Scientist: The target is a YciI family protein from Weeksellaceae, possibly a single domain of it. The binder is a nanobody, numbered sequentially along its chain.

Target sequence: MKYFIVNYTHPDEEGWKKFLQPHIDFLVDCVSKGYIYSSGPIMDSNVRSAMIIFSVESKAEAERLISEDPYTIHGQVGSCTIFEWTPLFGIMSNGTNEIPQELIS

Starting nanobody: QVQLVESGGGLVQAGDSLRLSCAASGRTFNFNFQGWFRQAPGKERERVASIFSSDDRTDYADSVKGRFTISRDNAKRTLYLQMNTLKPEDTAVYYCAAMNFDSPMYWGQGTQVTVSS

Where is the site?

Colleague: It spans the target's helical residues around E63, R64, S67, E68 and I73, the strand from G78 to I82, and K18 and F19. The binder's CDR2 faces the helical surface around E63, CDR3 runs along the strand, and framework residues cover I73 to G75 and reach K18. Every structure and outcome here reflects a computed view of the interface, not a laboratory measurement.

Scientist: Taking the starting design as the reference, is T58I likely to gain or lose affinity?

Colleague: It is likely to gain. Neither threonine nor isoleucine at this CDR2 position touches the target consistently, so the contacts don't explain why. This variant becomes the reference.

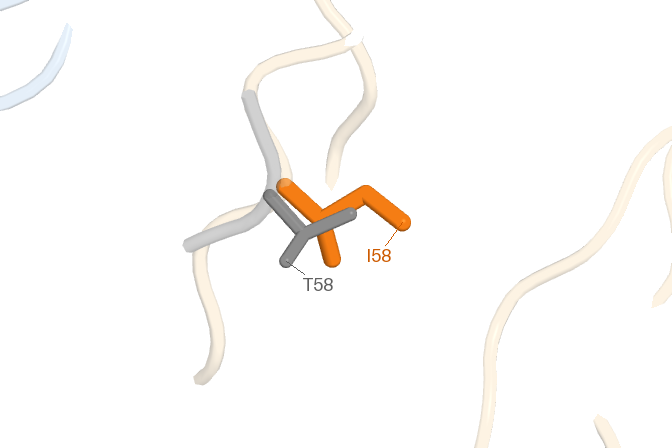
T58I, with no target residue near enough to draw; close-ups show old side chains in gray, new ones in orange and target residues in blue. The close-ups each come from a single predicted structure, whose polar contacts are dashed; the description keeps to bonds found in a majority of the models.

Scientist: Would F52N+R57Y+F101W+D102Q bind less well than the reference?

Colleague: Yes, far less well, by the prediction. In CDR2, N52 replaces phenylalanine's packing against target E63 and S67 with hydrogen bonds, while Y57 still leans on target R64. In CDR3, W101 adds contacts with the target's E63, I66 and I82, and Q102 reaches its F83. Binder R47 and D59 lose their hydrogen bonds to target S67. Lost nonpolar packing at 52 may matter, but four simultaneous changes leave the cause open.

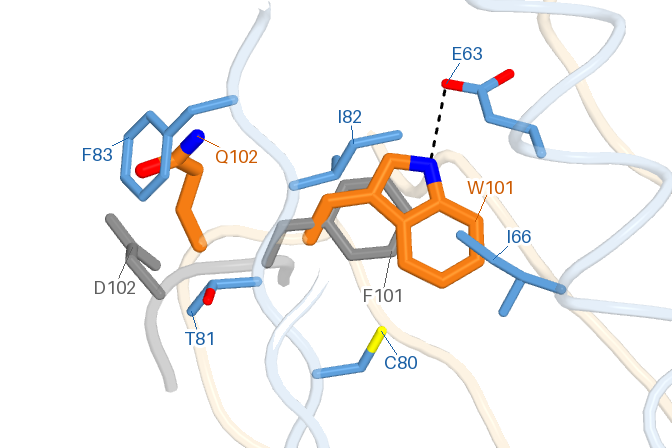
F101W and D102Q beside target E63, I66 and C80 to F83.

Scientist: What does S54R do to affinity?

Colleague: It lowers predicted affinity sharply. The small CDR2 serine hydrogen-bonds to target E63. Arginine forms a salt bridge with that glutamate, but also presses against target A60 and the positively charged K59. Bulk and repulsion may outweigh the new ion pair.

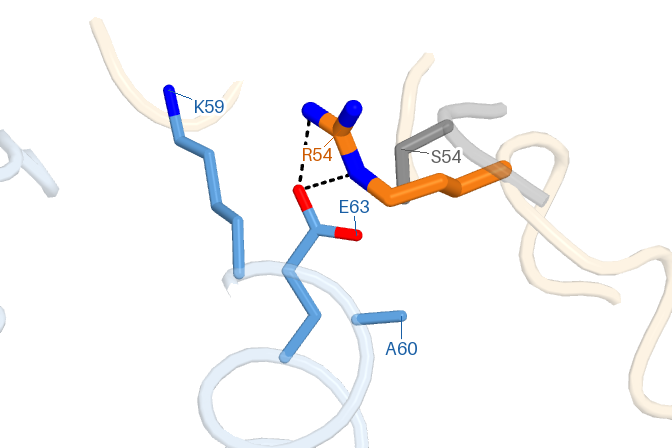
S54R beside target K59, A60 and E63.

Scientist: Is F52Q a likely gain or loss?

Colleague: Likely a large loss. Phenylalanine rests against target E63 and S67, whereas glutamine only grazes them, and binder R47 loses a hydrogen bond to S67. A flexible, polar side chain seems a poor substitute for that nonpolar surface.

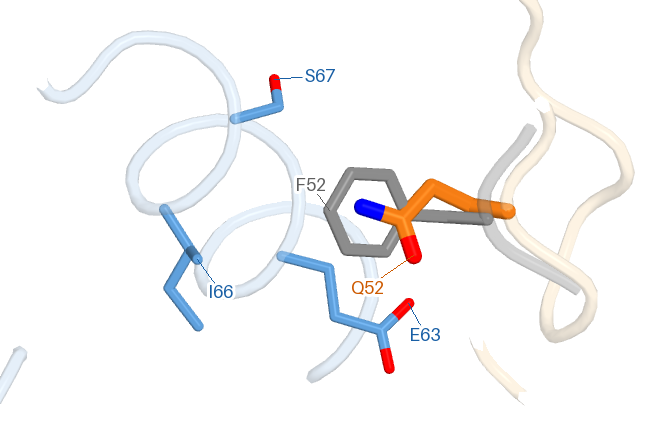
F52Q beside target E63, I66 and S67.

Scientist: Would M105E bind less well than the reference?

Colleague: Yes, it is expected to bind much less well. M105, in CDR3, makes a backbone-to-backbone hydrogen bond with target G78. With glutamate there is no reliable placement of the binder, so I can't describe new contacts. A charge may be costly so close to paired backbones.

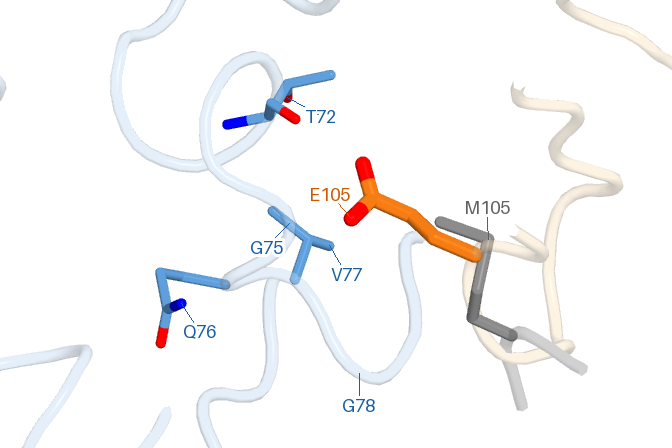
M105E beside target T72 and G75 to G78.

Scientist: How does D59Q affect affinity?

Colleague: Computed affinity falls steeply. Both side chains at this CDR2 position hydrogen-bond to target S67, although binder R47 loses its own bond to that serine. The longer glutamine may disturb its surroundings, but the contacts hardly account for so large a drop.

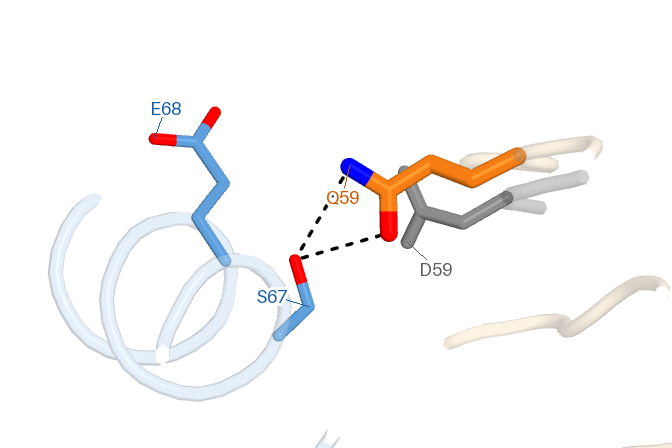
D59Q beside target S67 and E68.

Scientist: Is D55N likely to gain or lose affinity?

Colleague: Neither; affinity probably holds. The CDR2 aspartate sits near target E63, negative beside negative. Asparagine removes that pairing and rests on target A60, but the repulsion apparently costs little. The reference keeps D55.

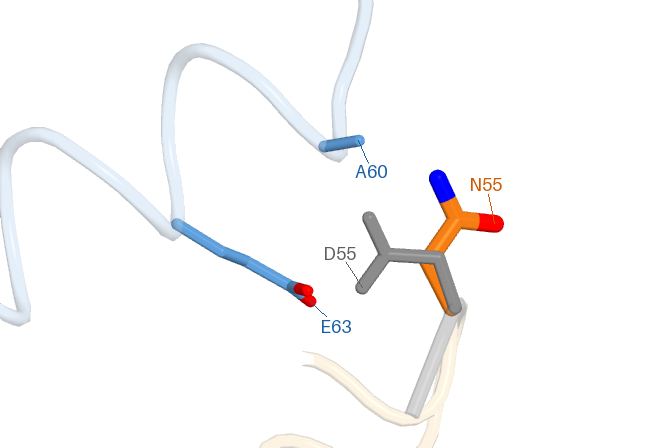
D55N beside target A60 and E63.

Scientist: Would S54Y bind less well than the reference?

Colleague: Yes, the predicted loss is large. Tyrosine lies against target E63 but gives up serine's hydrogen bond to it. Taken with the arginine variant, this suggests that position 54 suits a small hydrogen-bond donor and tolerates bulk poorly.

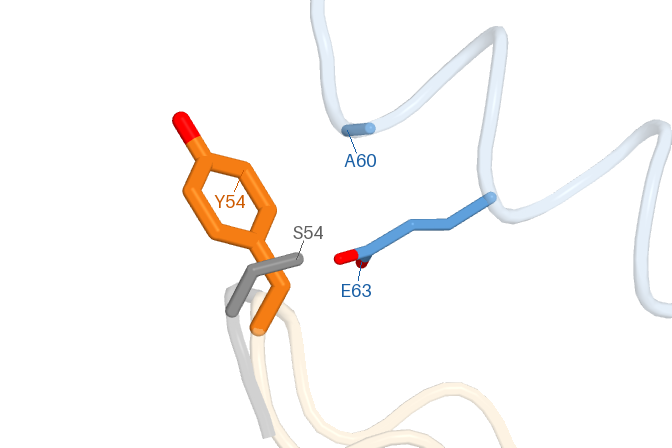
S54Y beside target A60 and E63.

Scientist: What does F52L do to affinity?

Colleague: It raises predicted affinity. Leucine packs against target E63 and R64, where phenylalanine covers E63 and S67. Binder F101 gains contact with target I66 and a backbone hydrogen bond with I82, and binder F37 shifts from target G75 to I73. A smaller nonpolar side chain may let the surfaces settle together. Binder R47 and D59 each lose a hydrogen bond to target S67, so those bonds look dispensable. The reference now carries T58I+F52L.

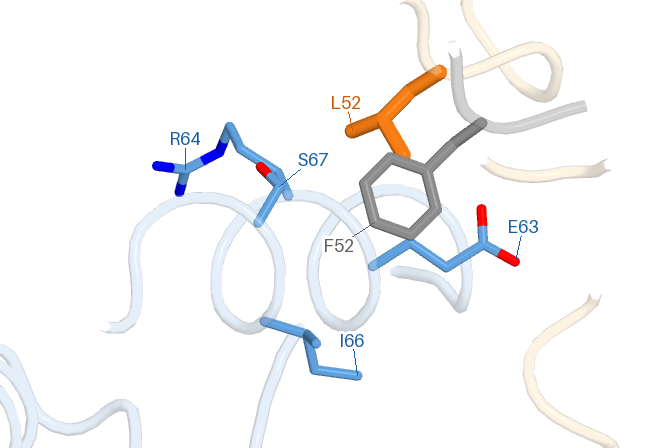
F52L beside target E63, R64, I66 and S67.

Scientist: Is L52S a likely gain or loss?

Colleague: Likely a heavy loss. Leucine lies against target E63 and R64, whose side chains have nonpolar stems beneath their charged tips. Serine is probably too short and polar to cover them, though the variant yields no dependable binding arrangement to inspect.

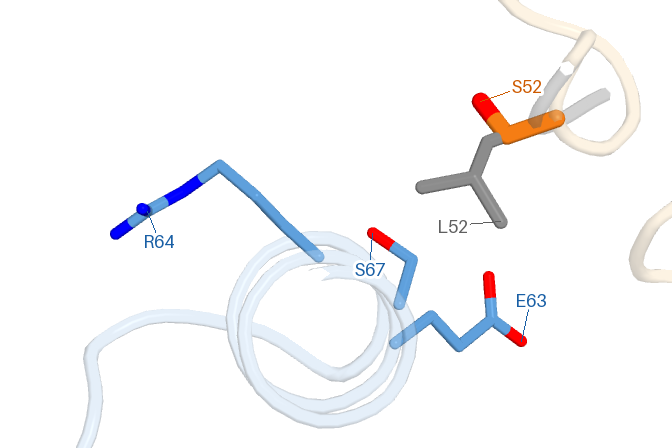
L52S laid onto the earlier design's pose, beside target E63, R64 and S67.

Scientist: Would D102E bind less well than the reference?

Colleague: No, about as well in the prediction. Both residues make the same backbone-to-backbone hydrogen bond from CDR3 to target C80, which an extra side-chain carbon need not disturb. D102 stays.

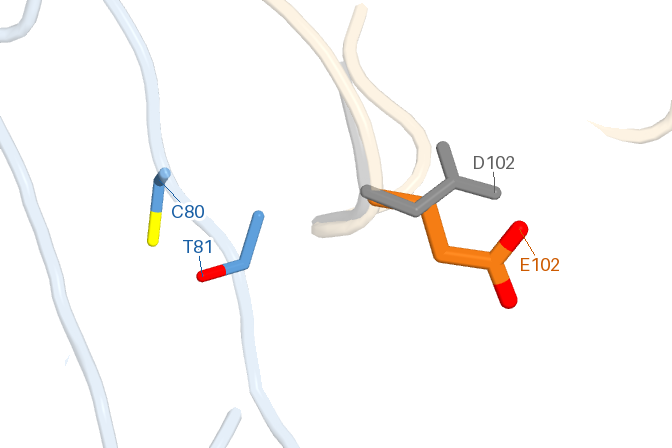
D102E beside target C80 and T81.

Scientist: How does L52Y affect affinity?

Colleague: Modelled affinity drops sharply. Leucine's fit against target E63 and R64 gives way to an uncertain placement of the whole binder. Since phenylalanine is tolerated here, the ring alone is an unlikely cause; tyrosine's hydroxyl may add too much length or polarity.

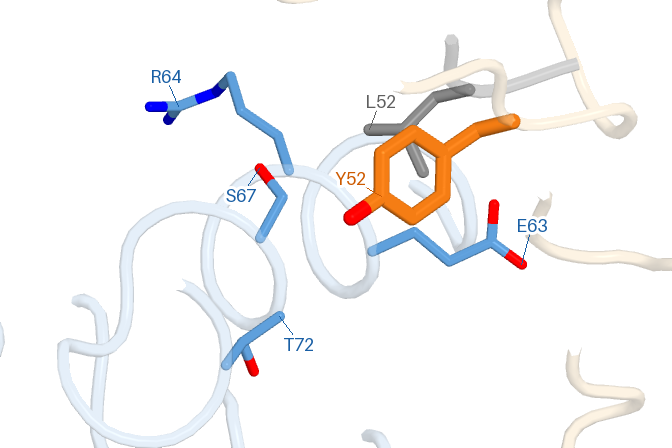
L52Y beside target E63, R64, S67 and T72.

Scientist: Is P104V likely to gain or lose affinity?

Colleague: It is likely to lose. Proline and valine both just brush target G78 and S79, but binder L52 loses its packing on target E63. Proline restricts the backbone, so it may help by holding CDR3 in shape.

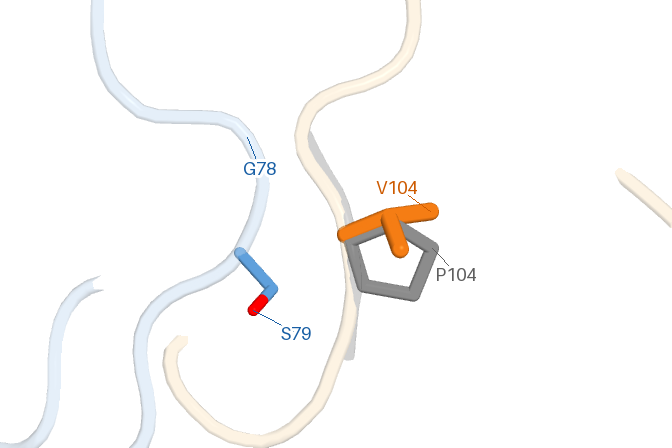
P104V beside target G78 and S79.

Scientist: Would D59G bind less well than the reference?

Colleague: No, it is expected to bind about as well. The aspartate now only skims target S67, and glycine makes no lasting contact. Binder R57 switches its salt bridge from target E68 to E61, binder D55 approaches E61's like charge, and binder R47 loses a bond to the target's S67 backbone. The side chain at 59 seems expendable, but the reference is unchanged.

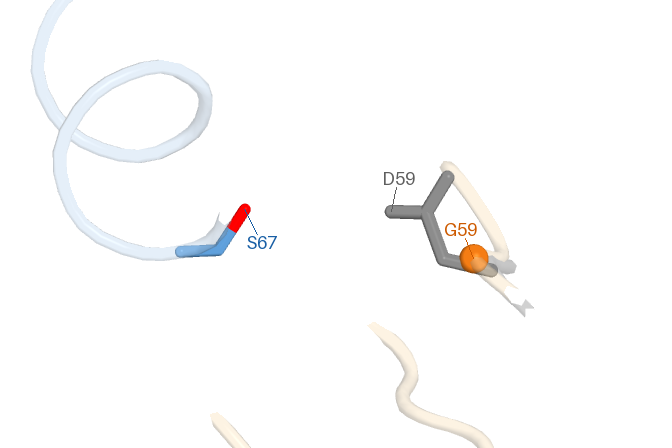
D59G beside target S67.

Scientist: What does F33H+F101L+S103L+P104N do to affinity?

Colleague: It greatly lowers predicted affinity. In the reference, F101 packs against the target's E63, I66, C80 and I82, while F33 in CDR1, S103 and P104 touch the target only lightly. The variant has no trustworthy docked position. Losing the ring at 101 or the proline at 104 could contribute, but the effects can't be separated.

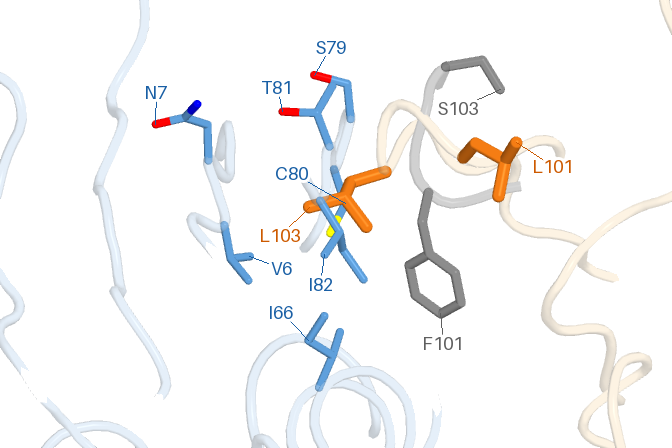
F101L and S103L laid onto the earlier design's pose, beside target V6, N7, I66 and S79 to I82.

Scientist: Is F33Y+D55T+R57Y+D59G a likely gain or loss?

Colleague: Likely a gain. Y33 packs against target S67 and T72, which phenylalanine only grazes. Arginine at 57 forms a salt bridge with target E68 but sits against the like-charged R64; tyrosine packs on both and hydrogen-bonds to E68. Binder R47 picks up a salt bridge with E68, while T55 and G59 make only glancing contact.

The tyrosines are plausible contributors, but neither is tested alone, and R57Y also appears in an earlier variant predicted to be much weaker. All four changes enter the reference together.

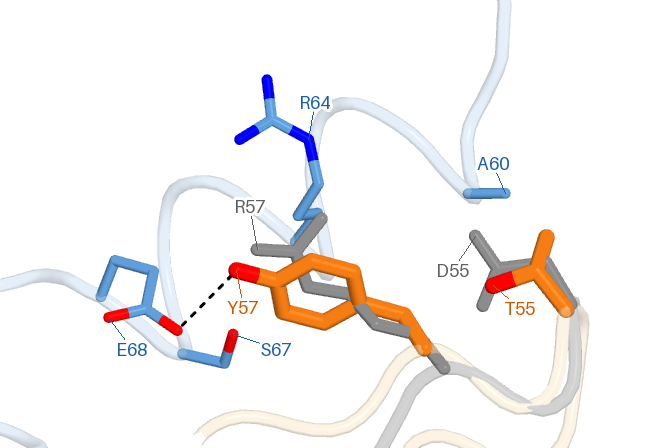
R57Y and D55T beside target A60, R64, S67 and E68.

Scientist: Would Y33N+S54P+F101P+D102E bind less well than the reference?

Colleague: Yes, far less well, as modelled. No convincing complex emerges. The changes remove Y33's packing on target S67 and T72, the S54 hydroxyl that bonds to target E63, and F101's ring. Proline also lacks a backbone NH, which could disrupt pairing with the target's strand. D102E makes little difference alone, so suspicion falls on the other three.

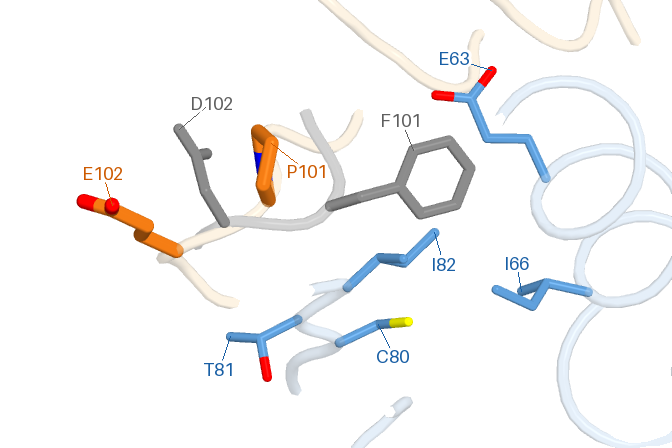
F101P and D102E laid onto the earlier design's pose, beside target E63, I66 and C80 to I82.

Scientist: How does D102N affect affinity?

Colleague: Predicted affinity holds steady. Asparagine keeps the backbone hydrogen bond to target C80, so the negative charge seems unnecessary here. The reference keeps D102.

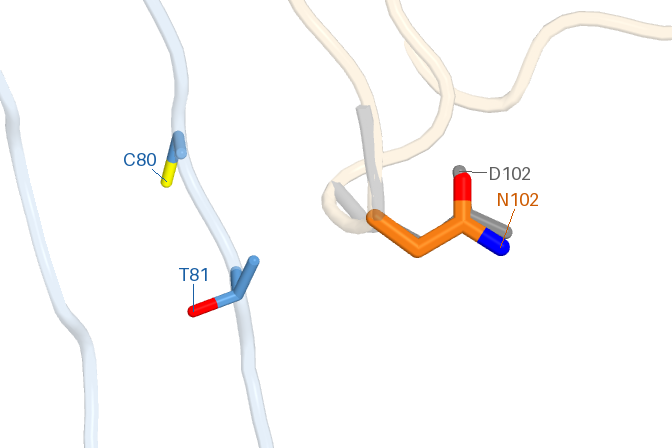
D102N beside target C80 and T81.

Scientist: Which design is best overall?

Colleague: The one carrying F33Y+F52L+D55T+R57Y+T58I+D59G. It is predicted to bind far better than the starting design, with a confidently modelled interface.

Final nanobody: QVQLVESGGGLVQAGDSLRLSCAASGRTFNFNYQGWFRQAPGKERERVASILSSTDYIGYADSVKGRFTISRDNAKRTLYLQMNTLKPEDTAVYYCAAMNFDSPMYWGQGTQVTVSS

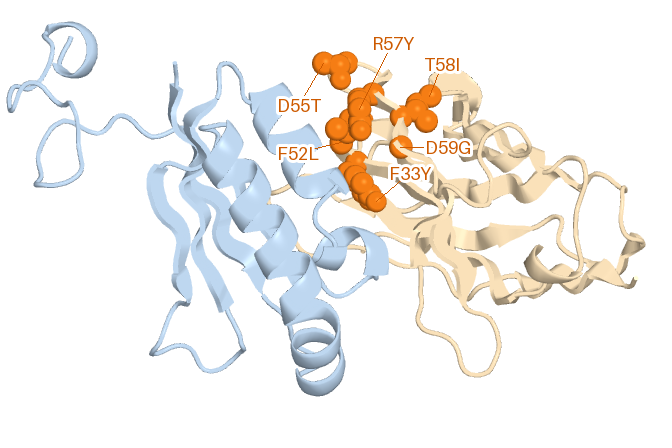
The whole final complex, with the target pale blue, the binder pale orange and side chains that differ from the start as orange spheres.

Scientist: So what does this target want from a binder?

Colleague: Against the target's E63 to T72 surface, the predictions favor a medium-sized nonpolar residue at binder position 52, ideally leucine, and a small hydrogen-bond donor at 54. They also favor tyrosines at 33 and 57, though only as part of a group of changes, and isoleucine at 58 for reasons the contacts don't reveal.

Along the target's strand, the favored design pairs the backbones of binder F101, D102 and M105 with target I82, C80 and G78, with an aromatic ring at 101 and proline at 104. Its framework, never varied here, adds salt bridges from E44 and R47 to target K18 and E68, and packing from F37 and W107 on target I73 and G75.

Positions 55 and 102 accept similar polar residues, and 59 accepts glycine. The predictions argue against polar side chains or tyrosine at 52, bulk at 54, glutamine at 59, valine at 104 and glutamate at 105.